Substitutions in a minibinder against an Actinobaculum DUF559 protein

The surface that the binder covers is a largely helical face of a DUF559 domain-containing protein from an unclassified Actinobaculum. Leucine, isoleucine and methionine side chains form a hydrophobic patch there, bordered by polar and charged residues. The binder is a 64-residue miniprotein of three helices.

Target sequence, possibly one domain of the full protein: MGRWASDAEQAVVTISSIMRQLIGTEPRQGHRVDGTLVRDDLQLKALLADILDGMGAKAGTIRARRRINLSSALCGSTGVSRLWWLLQLFGFPAPELQYPILTDTGLYFADFAWPEWRRIIELDRFDELEPSLTGDDVAEPLTRINSLRHQGWEVLHIRPQDLANHTRLVRRLQQFFPARAGVIPRLSRALL

Starting binder: MTLAERYKAALRLLLRFLFGDDDDEDFWEDGAEAFVAAIRRRLGETLTDEEIDRILDRILAIGR

The two are predicted to dock like this:
Amino acid sequence: MGRWASDAEQAVVTISSIMRQLIGTEPRQGHRVDGTLVRDDLQLKALLADILDGMGAKAGTIRARRRINLSSALCGSTGVSRLWWLLQLFGFPAPELQYPILTDTGLYFADFAWPEWRRIIELDRFDELEPSLTGDDVAEPLTRINSLRHQGWEVLHIRPQDLANHTRLVRRLQQFFPARAGVIPRLSRALL
Amino acid sequence: MTLAERYKAALRLLLRFLFGDDDDEDFWEDGAEAFVAAIRRRLGETLTDEEIDRILDRILAIGR
């Protein structure tokens, strides 16, 4: 029971990490600004799908195609990959990944965005925040948040440790979307 | 190991996680060559050989 869920999650997170390494180990400014990173992610997935098509009737092809669709080089960290897996596992609306938002204080790339509802989820990196809670790093996150909210974005911050309690996480996520989105979280056992 | 061999190893690692168990593909060679050619062209457009080698090192470390 727990092994099946752990195997699928670990696989998707690992696949996303490999895809990110194949396209770029870190988002390059040019790649994010000109849309090249999104194009590259789609092209890599298409290449993998073509390889799967060429393999014929192999066992596990349905699982492999599912895992391609559950993975993305646009997941910038393991934590982002885990959260995206959970969003899909529980049937939340599909986000835009690495979504660019130009504000008066800078160009920001949201980890997850739903532009039709002006909702953003950001995965905070605690290991960077803990050592710098006394300095400029705290000021920059507040500037980012204020700029996004000034433009009408609702922002939810998720910490890596928040990913462990699925029941609490799913409730927070459901409450984050507007009622008109009709979000009814439901575990997709097919993804396990 | 040659660069081509390192790309093939990265593909095998990726396919292992896609299928969720051991890789037993006998005709992977043709698909692997197409994958290697496509990825090499893509990485070579913006990256040096040294940067590509570091990327492949990181990928192969995931499998260890």
């Amino acid at each position: 029971m727990g092994r099946w869920a752990s195997d699928a999650e670990q696989a998707v997170v690992t696949i996303s990490s490999i895809m990110r390494q194949l396209i770029g180990t870190e988002p390059r400014q040019g790649h994010r600004v000109d849309g090249t990173l999104v194009r590259d992610d789609l092209q890599l997935k298409a290449l993998l799908a073509d390889i799967l098509d060429g393999m014929g009737a192999k066992a596990g092809t349905i699982r492999a195609r599912r895992r391609i669709n559950l993975s993305s080089a646009l997941c910038g960290s393991t934590g982002v990959s885990r959260l995206w897996w959970l969003l899909q596992l529980f049937g939340f609306p599909a986000p835009e990944l690495q979504y660019p938002i130009l504000t008066d204080t800078g160009l920001y790339f949201a980890d997850f965005a739903w532009p039709e509802w002006r909702r953003i989820i950001e995965l905070d990196r605690f290991d960077e925040l803990e050592p710098s809670l006394t300095g400029d790093d705290v000021a920059e996150p507040l500037t980012r948040i204020n700029s996004l909210r000034h433009q009408g974005w609702e922002v939810l911050h998720i910490r890596p440790q928040d990913l462990a309690n699925h029941t609490r996480l799913v409730r927070r996520l459901q409450q984050f979307f507007p009622a008109r989105a009709g979000v009814i979280p439901r575990l997709s056992r097919a993804l396990l | 190991m040659t660069l081509a061999e390192r790309y093939k190893a990265a593909l095998r690692l990726l396919l292992r996680f896609l299928f969720g168990d051991d890789d037993d593909e006998d005709f992977w060679e043709d698909g692997a060559e197409a994958f290697v050619a496509a990825i090499r062209r893509r990485l070579g457009e913006t990256l040096t050989d040294e940067e590509i080698d570091r990327i492949l090192d990181r990928i192969l470390a995931i499998g260890r």

All structures here are predictions, and each outcome comes from comparing modelled interfaces, with nothing measured. Every candidate is made from, and judged against, the best design so far, called the parent.

1. Asp24→Asn removes a negative charge from the loop after the binder's first helix, at a residue with no steady hold on the target. The candidate ranks about level with the parent, which is retained. Asparagine makes no lasting contact either, so the charge appears to matter little in this setting.

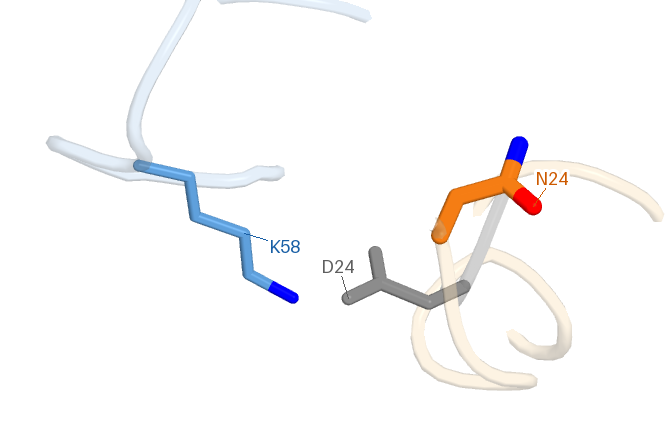
The Asp24→Asn substitution near target Lys58, with the old side chain gray, the new one orange and target residues blue. Here and below, any dashes link polar atoms that lie close in one sampled model; the text follows the consensus of the predictions, so the two can differ.

2. Phe19→Asp replaces a ring in the first helix that lies against target Leu52, Met55, Gly60, Thr61 and Ala64, while its backbone hydrogen-bonds to target Arg63. The candidate underperforms severely in silico and is dropped. No reliable binding pose emerges, probably because a short, charged side chain cannot fill this mostly nonpolar site and is costly to strip of water.

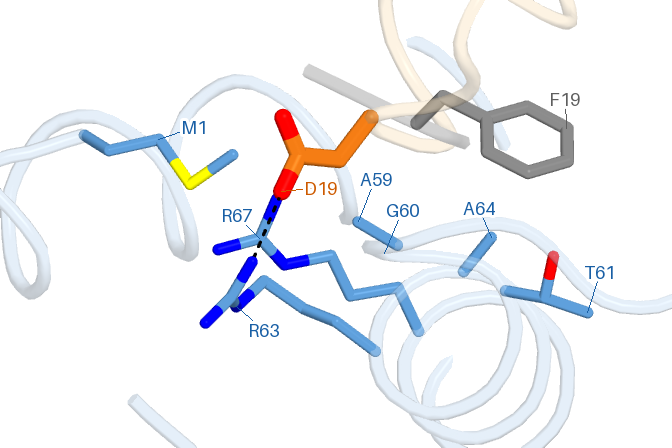
Phe19→Asp, shown with target Gly60, Thr61, Arg63 and Ala64.

3. Ala38→Ile enlarges a residue of the binder's second helix that touches target Leu47. The ranking is essentially unchanged, and the parent stands. Isoleucine meets the same leucine and finds no further partner, which suggests that extra bulk is tolerated here but unrewarded.

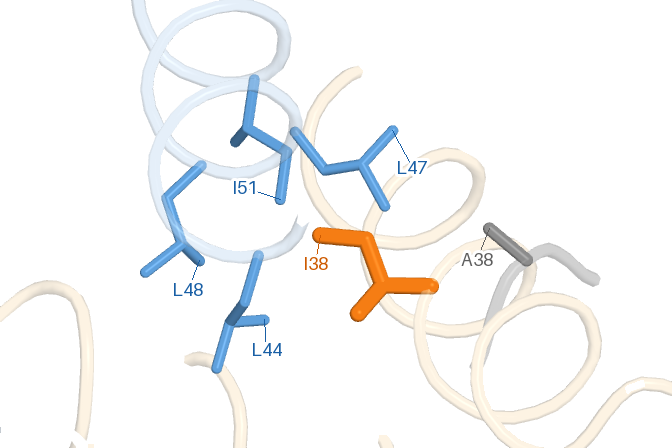
Ala38→Ile beside target Leu44, Leu47, Leu48 and Ile51.

4. Phe19→Tyr adds a hydroxyl to the ring that sits among target Leu52, Met55, Gly60, Thr61 and Ala64. This candidate outperforms the parent in silico and replaces it. Tyrosine keeps most of the packing and the backbone bond to target Arg63, exchanging contact with target Met55 for Lys58. A ring with a polar tip plausibly suits a site where hydrophobic surface meets a target loop.

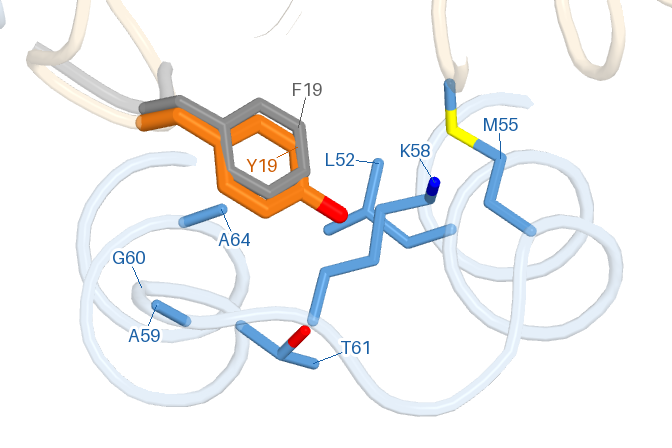
Phe19→Tyr with target Leu52, Met55, Lys58, Gly60, Thr61 and Ala64.

5. Phe17→Ser takes a large ring from the first helix, where it covers target Ala11, Thr14 and Ile15 and its backbone bonds to target Arg67. The result ranks better and becomes the parent. Serine retains the Ile15 contact and the backbone bond. Elsewhere, binder Phe35 gains packing against target Leu48, Leu52 and Met55, although some other contacts lapse. The smaller residue may let the binder settle differently on the patch.

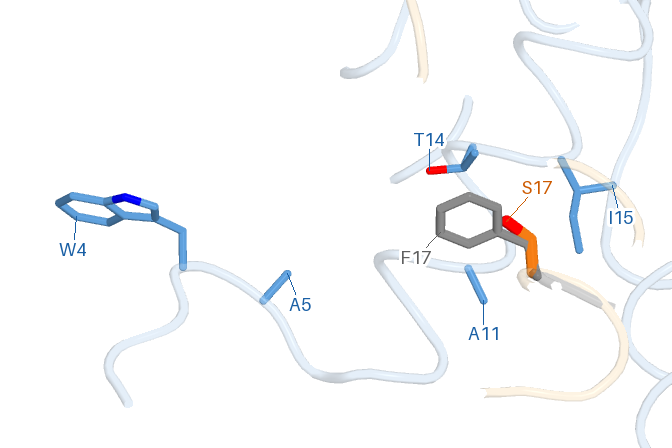
Phe17→Ser next to target Ala11, Thr14 and Ile15.

6. Leu14→Gln + Arg58→Lys alters a binder leucine resting on target Ile15 and Ile18, and a third-helix arginine resting on target Gln21. The pair ranks far worse and is discarded. The binder can no longer be placed with confidence. A polar amide among the target's isoleucines is the likelier cause, though neither substitution is tested alone.

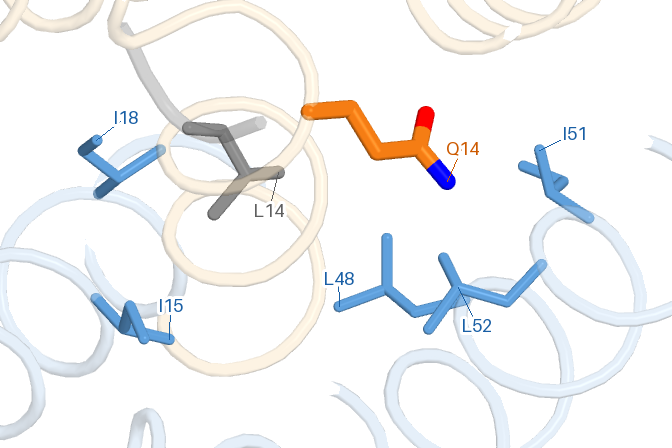
Leu14→Gln, with the candidate laid onto the parent's pose, near target Ile15, Ile18 and Leu48.

7. Leu18→Ile moves the branch point of a first-helix side chain that contacts target Ile15, Ala64 and Ile68. In silico the candidate underperforms by a wide margin, so leucine stays. Isoleucine reaches the same partners and adds a backbone bond to target Arg67, so its own contacts do not explain the drop. Binder Ser17, however, loses its hold on target Ile15 and Arg67. Branching close to the backbone may fit poorly in this part of the helix.

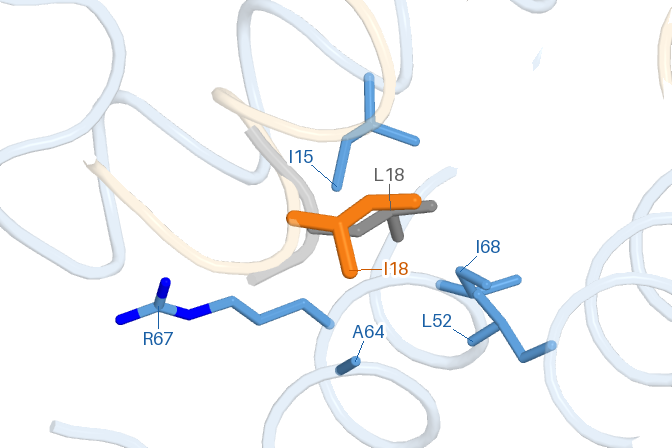
Leu18→Ile among target Ile15, Ala64, Arg67 and Ile68.

8. Leu18→Ala + Asp53→Ala trims the same leucine, which meets target Ile15, Ala64 and Ile68, and neutralizes a third-helix aspartate with no regular target partner. Together they rank better, and both are carried forward. Binder Ala18 touches target Ala64 and bonds through its backbone to target Arg67, while Ala53 stays clear of the interface. Binder Tyr19 now hydrogen-bonds to target Thr61, though binder Phe35 gives up its recent gains. A small residue at 18 may let the helix seat more closely, but the credit cannot be divided between the two substitutions.

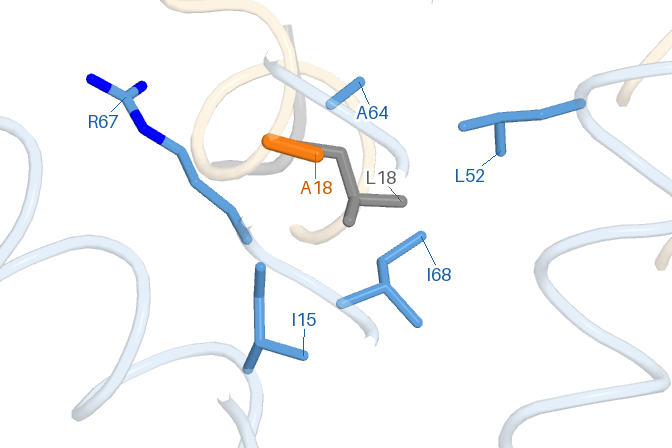
Leu18→Ala with target Ile15, Ala64, Arg67 and Ile68.

9. Phe35→Val shrinks a second-helix side chain that leans on target Ile51. The candidate ranks far worse, leaving the parent in place. Valine still touches Ile51, so the contacts say little about so large a fall. The ring may supply volume that both the interface and the binder's own core need, and valine is also less favorable in a helix.

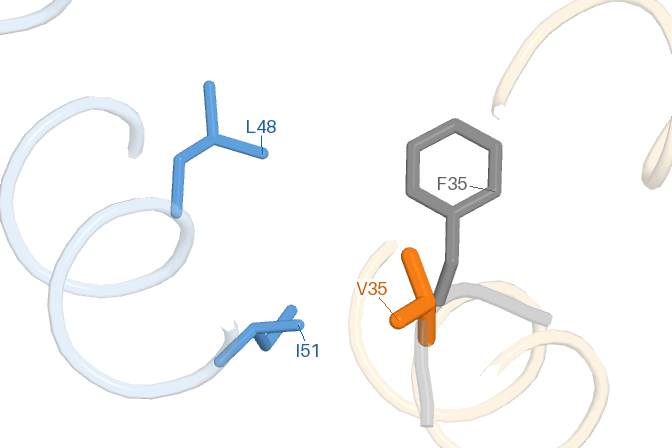
Ala-sized and larger neighbours aside, Phe35→Val is shown facing target Leu48 and Ile51.

10. Ala18→Phe + Ile55→Thr puts a ring in place of the alanine next to target Ala64 and Arg67, and changes a third-helix isoleucine that only grazes target Gln21. The combination underperforms in silico and is set aside. Binder Phe18 reaches target Ile15, Leu48, Leu52, Ala64 and Ile68, and binder Thr55 meets Gln21. Yet the backbone bond from position 18 to target Arg67 disappears, as does packing by binder Ala34 and Arg42. The ring may prop the proteins apart, although the threonine could also be responsible.

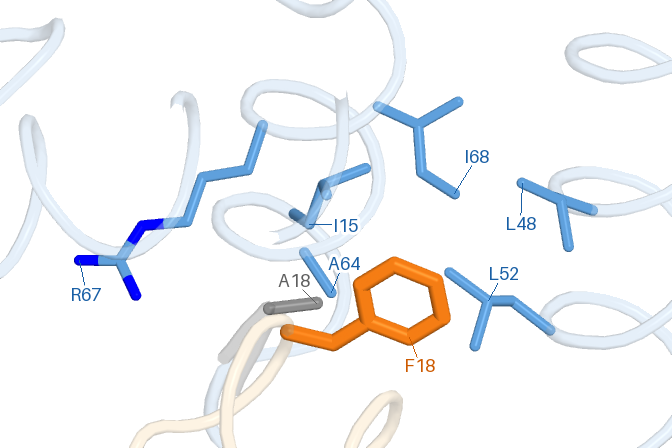
Ala18→Phe amid target Ile15, Leu48, Leu52, Ala64 and Ile68.

11. Phe27→Tyr adds a hydroxyl to a second-helix ring lying across target Met55 and Lys58. It ranks worse, and the parent is kept. The new tyrosine touches only Lys58, and binder Tyr19 shifts off target Leu52 toward Met55. The hydroxyl seems to disturb the local packing without forming a polar bond in return.

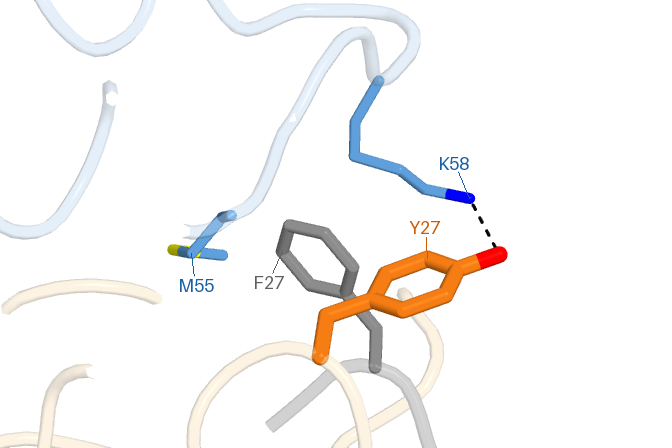
Phe27→Tyr beside target Met55 and Lys58.

12. Asp24→Pro + Phe27→Glu replaces the loop aspartate, which in the present parent forms a salt bridge with target Lys58, and the ring covering target Met55 and Lys58. The candidate ties with the parent, near enough, and is not adopted. Binder Pro24 merely brushes those two residues, and Glu27 lies against the lysine without a salt bridge. New packing by the first helix on target Ile51 and Ile68 may offset what is lost.

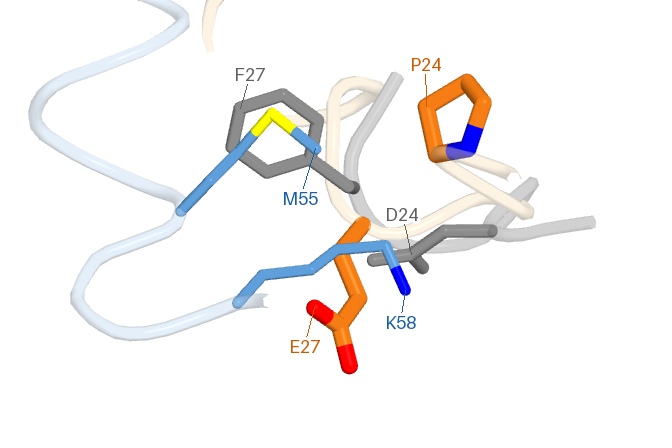
Asp24→Pro + Phe27→Glu, with the parent laid onto the new pose, near target Met55 and Lys58.

13. Ser17→His + Tyr19→Phe enlarges the serine beside target Thr14 and Ile15, and removes the hydroxyl from the tyrosine that hydrogen-bonds to target Thr61. This pairing ranks worse and goes no further. Histidine keeps the serine's partners, and its backbone takes over the bond to target Arg67 from binder Ala18. Phenylalanine fills the aromatic site but lacks the bond to Thr61. Either change could contribute, since the earlier single substitutions favored a small residue at 17 and tyrosine at 19.

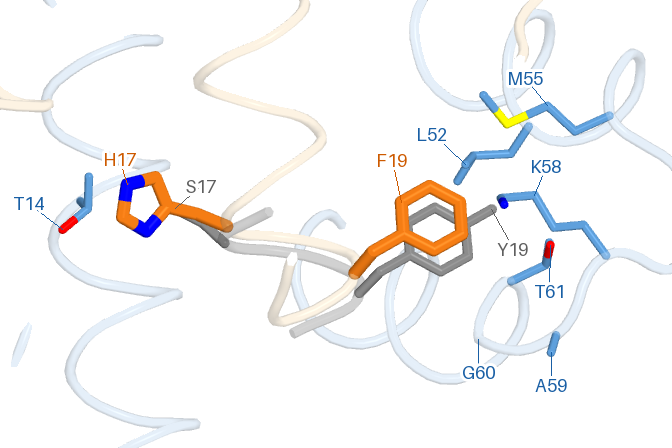
Ser17→His + Tyr19→Phe with target Thr14, Leu52, Met55, Lys58 and Thr61.

14. Leu14→Glu + Ala18→Val changes the leucine now packed against target Ile18 and Leu48, along with the alanine that meets target Ala64 and Arg67. The candidate falls far below the parent in silico and is rejected. No dependable pose is found. Both substitutions echo earlier setbacks: glutamate brings polarity, and now charge, to a hydrophobic site, and valine branches near the backbone as isoleucine does. Their separate effects remain unknown.

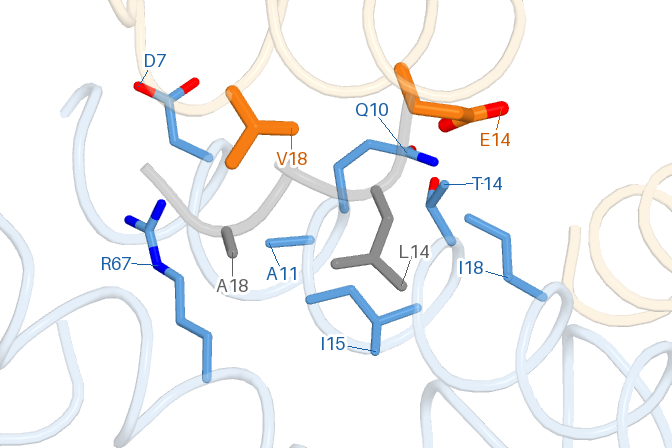
Leu14→Glu + Ala18→Val, with the candidate laid onto the parent's pose, near target Thr14, Ile15, Ile18 and Arg67.

15. Ile62→Met lengthens a side chain near the end of the binder's third helix, where it contacts target Ser17 and Ile18. The parent ranks better than this candidate and remains. Methionine keeps target Ser17 but trades Ile18 for the polar Gln21. The compact isoleucine may be a better match for this edge of the patch.

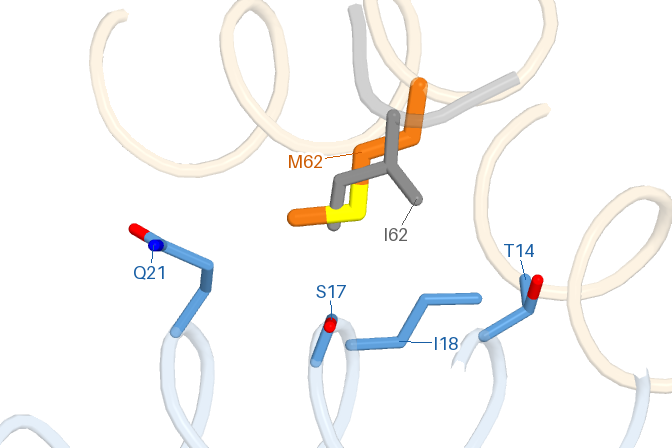
Ile62→Met alongside target Ser17, Ile18 and Gln21.

16. Tyr19→Asn exchanges the ring that contacts target Leu52, Lys58, Gly60, Thr61 and Ala64 for a small amide. A steep drop in rank follows, and tyrosine is retained. Asparagine preserves the backbone bond to target Arg63 but packs only against Gly60 and Ala64. Since neutral asparagine fares badly, as charged aspartate does, the site probably needs the bulk and reach of a ring.

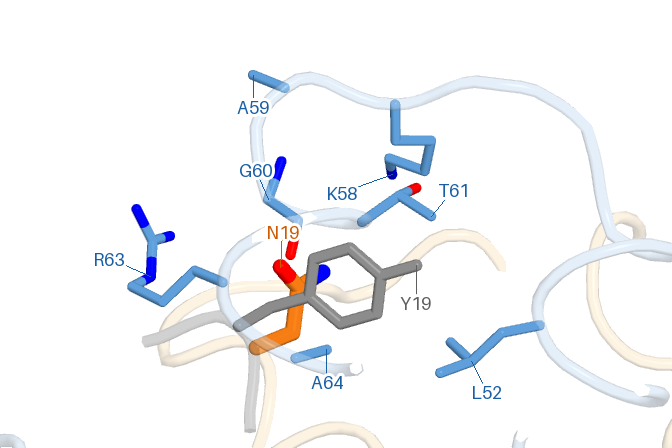
Tyr19→Asn with target Leu52, Lys58, Gly60, Thr61 and Ala64.

17. Asp23→Pro + Phe27→Glu alters a loop aspartate that has no steady target contact, together with the ring on target Met55 and Lys58. The candidate outperforms the parent in silico and takes its place. Binder Pro23 now packs against Met55 and Lys58, and Glu27 forms a salt bridge with that lysine. The proline appears to take over the ring's packing role while glutamate supplies a complementary charge. The same glutamate brings no gain in candidate 12, so the placement of the proline, and which aspartate it replaces, evidently matters.

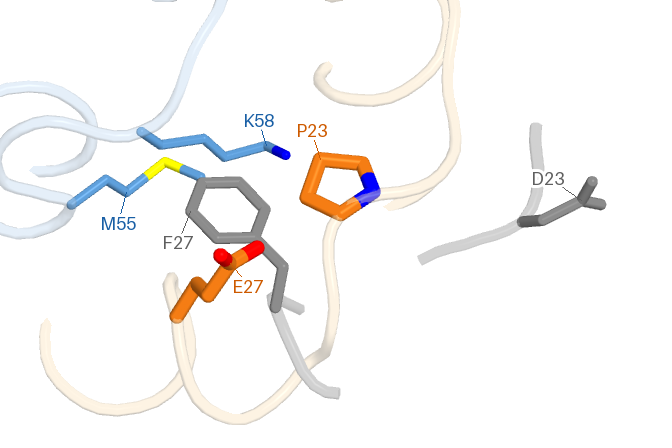
Asp23→Pro + Phe27→Glu beside target Met55 and Lys58.

Candidate 17 is the best design overall. It carries Phe17→Ser + Leu18→Ala + Phe19→Tyr + Asp23→Pro + Phe27→Glu + Asp53→Ala, ranks far better than the starting binder, and has a confidently predicted interface.

Final binder: MTLAERYKAALRLLLRSAYGDDPDEDEWEDGAEAFVAAIRRRLGETLTDEEIARILDRILAIGR

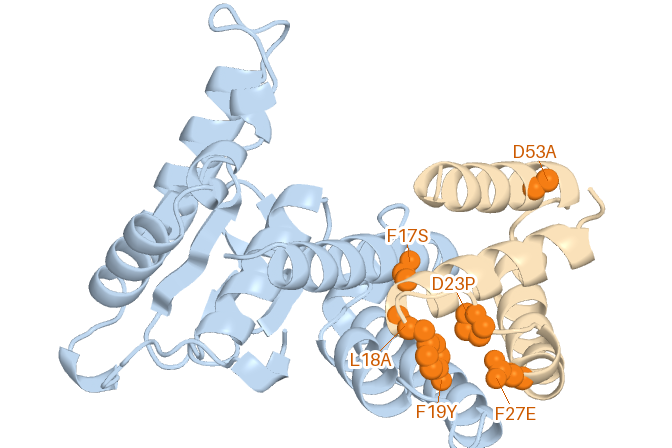
The whole final complex, with the target pale blue, the binder pale orange and the side chains that differ from the start as orange spheres.

Against this target, the predictions favor a few well-placed hydrophobic anchors. Binder position 19 calls for an aromatic ring, preferably tyrosine, lying on target Leu52, Met55 and Ala64 and hydrogen-bonding to target Thr61. Binder Phe35 covers target Leu22, Leu44, Leu48 and Ile51, and is best left large. Binder Leu14 sits among target Ile15, Ile18, Leu48 and Ile68 and probably needs to stay nonpolar, although it is only ever changed in pairs. Between Leu14 and Tyr19, small residues are favored, with serine at binder position 17 and, on the evidence of a paired substitution, alanine at 18.

At the rim, the models favor binder Pro23 packed on target Met55, with binder Asp21 and Glu27 pairing with target Lys58, and they prefer isoleucine to methionine at binder position 62. Binder positions 24 and 38 accept the substitutions tried with little effect. The predictions argue against short polar side chains at binder position 19, polar or charged ones at 14, branching near the backbone at 18, valine at 35 and tyrosine at 27. They also show that a side chain touching more of the target does not necessarily make a better design.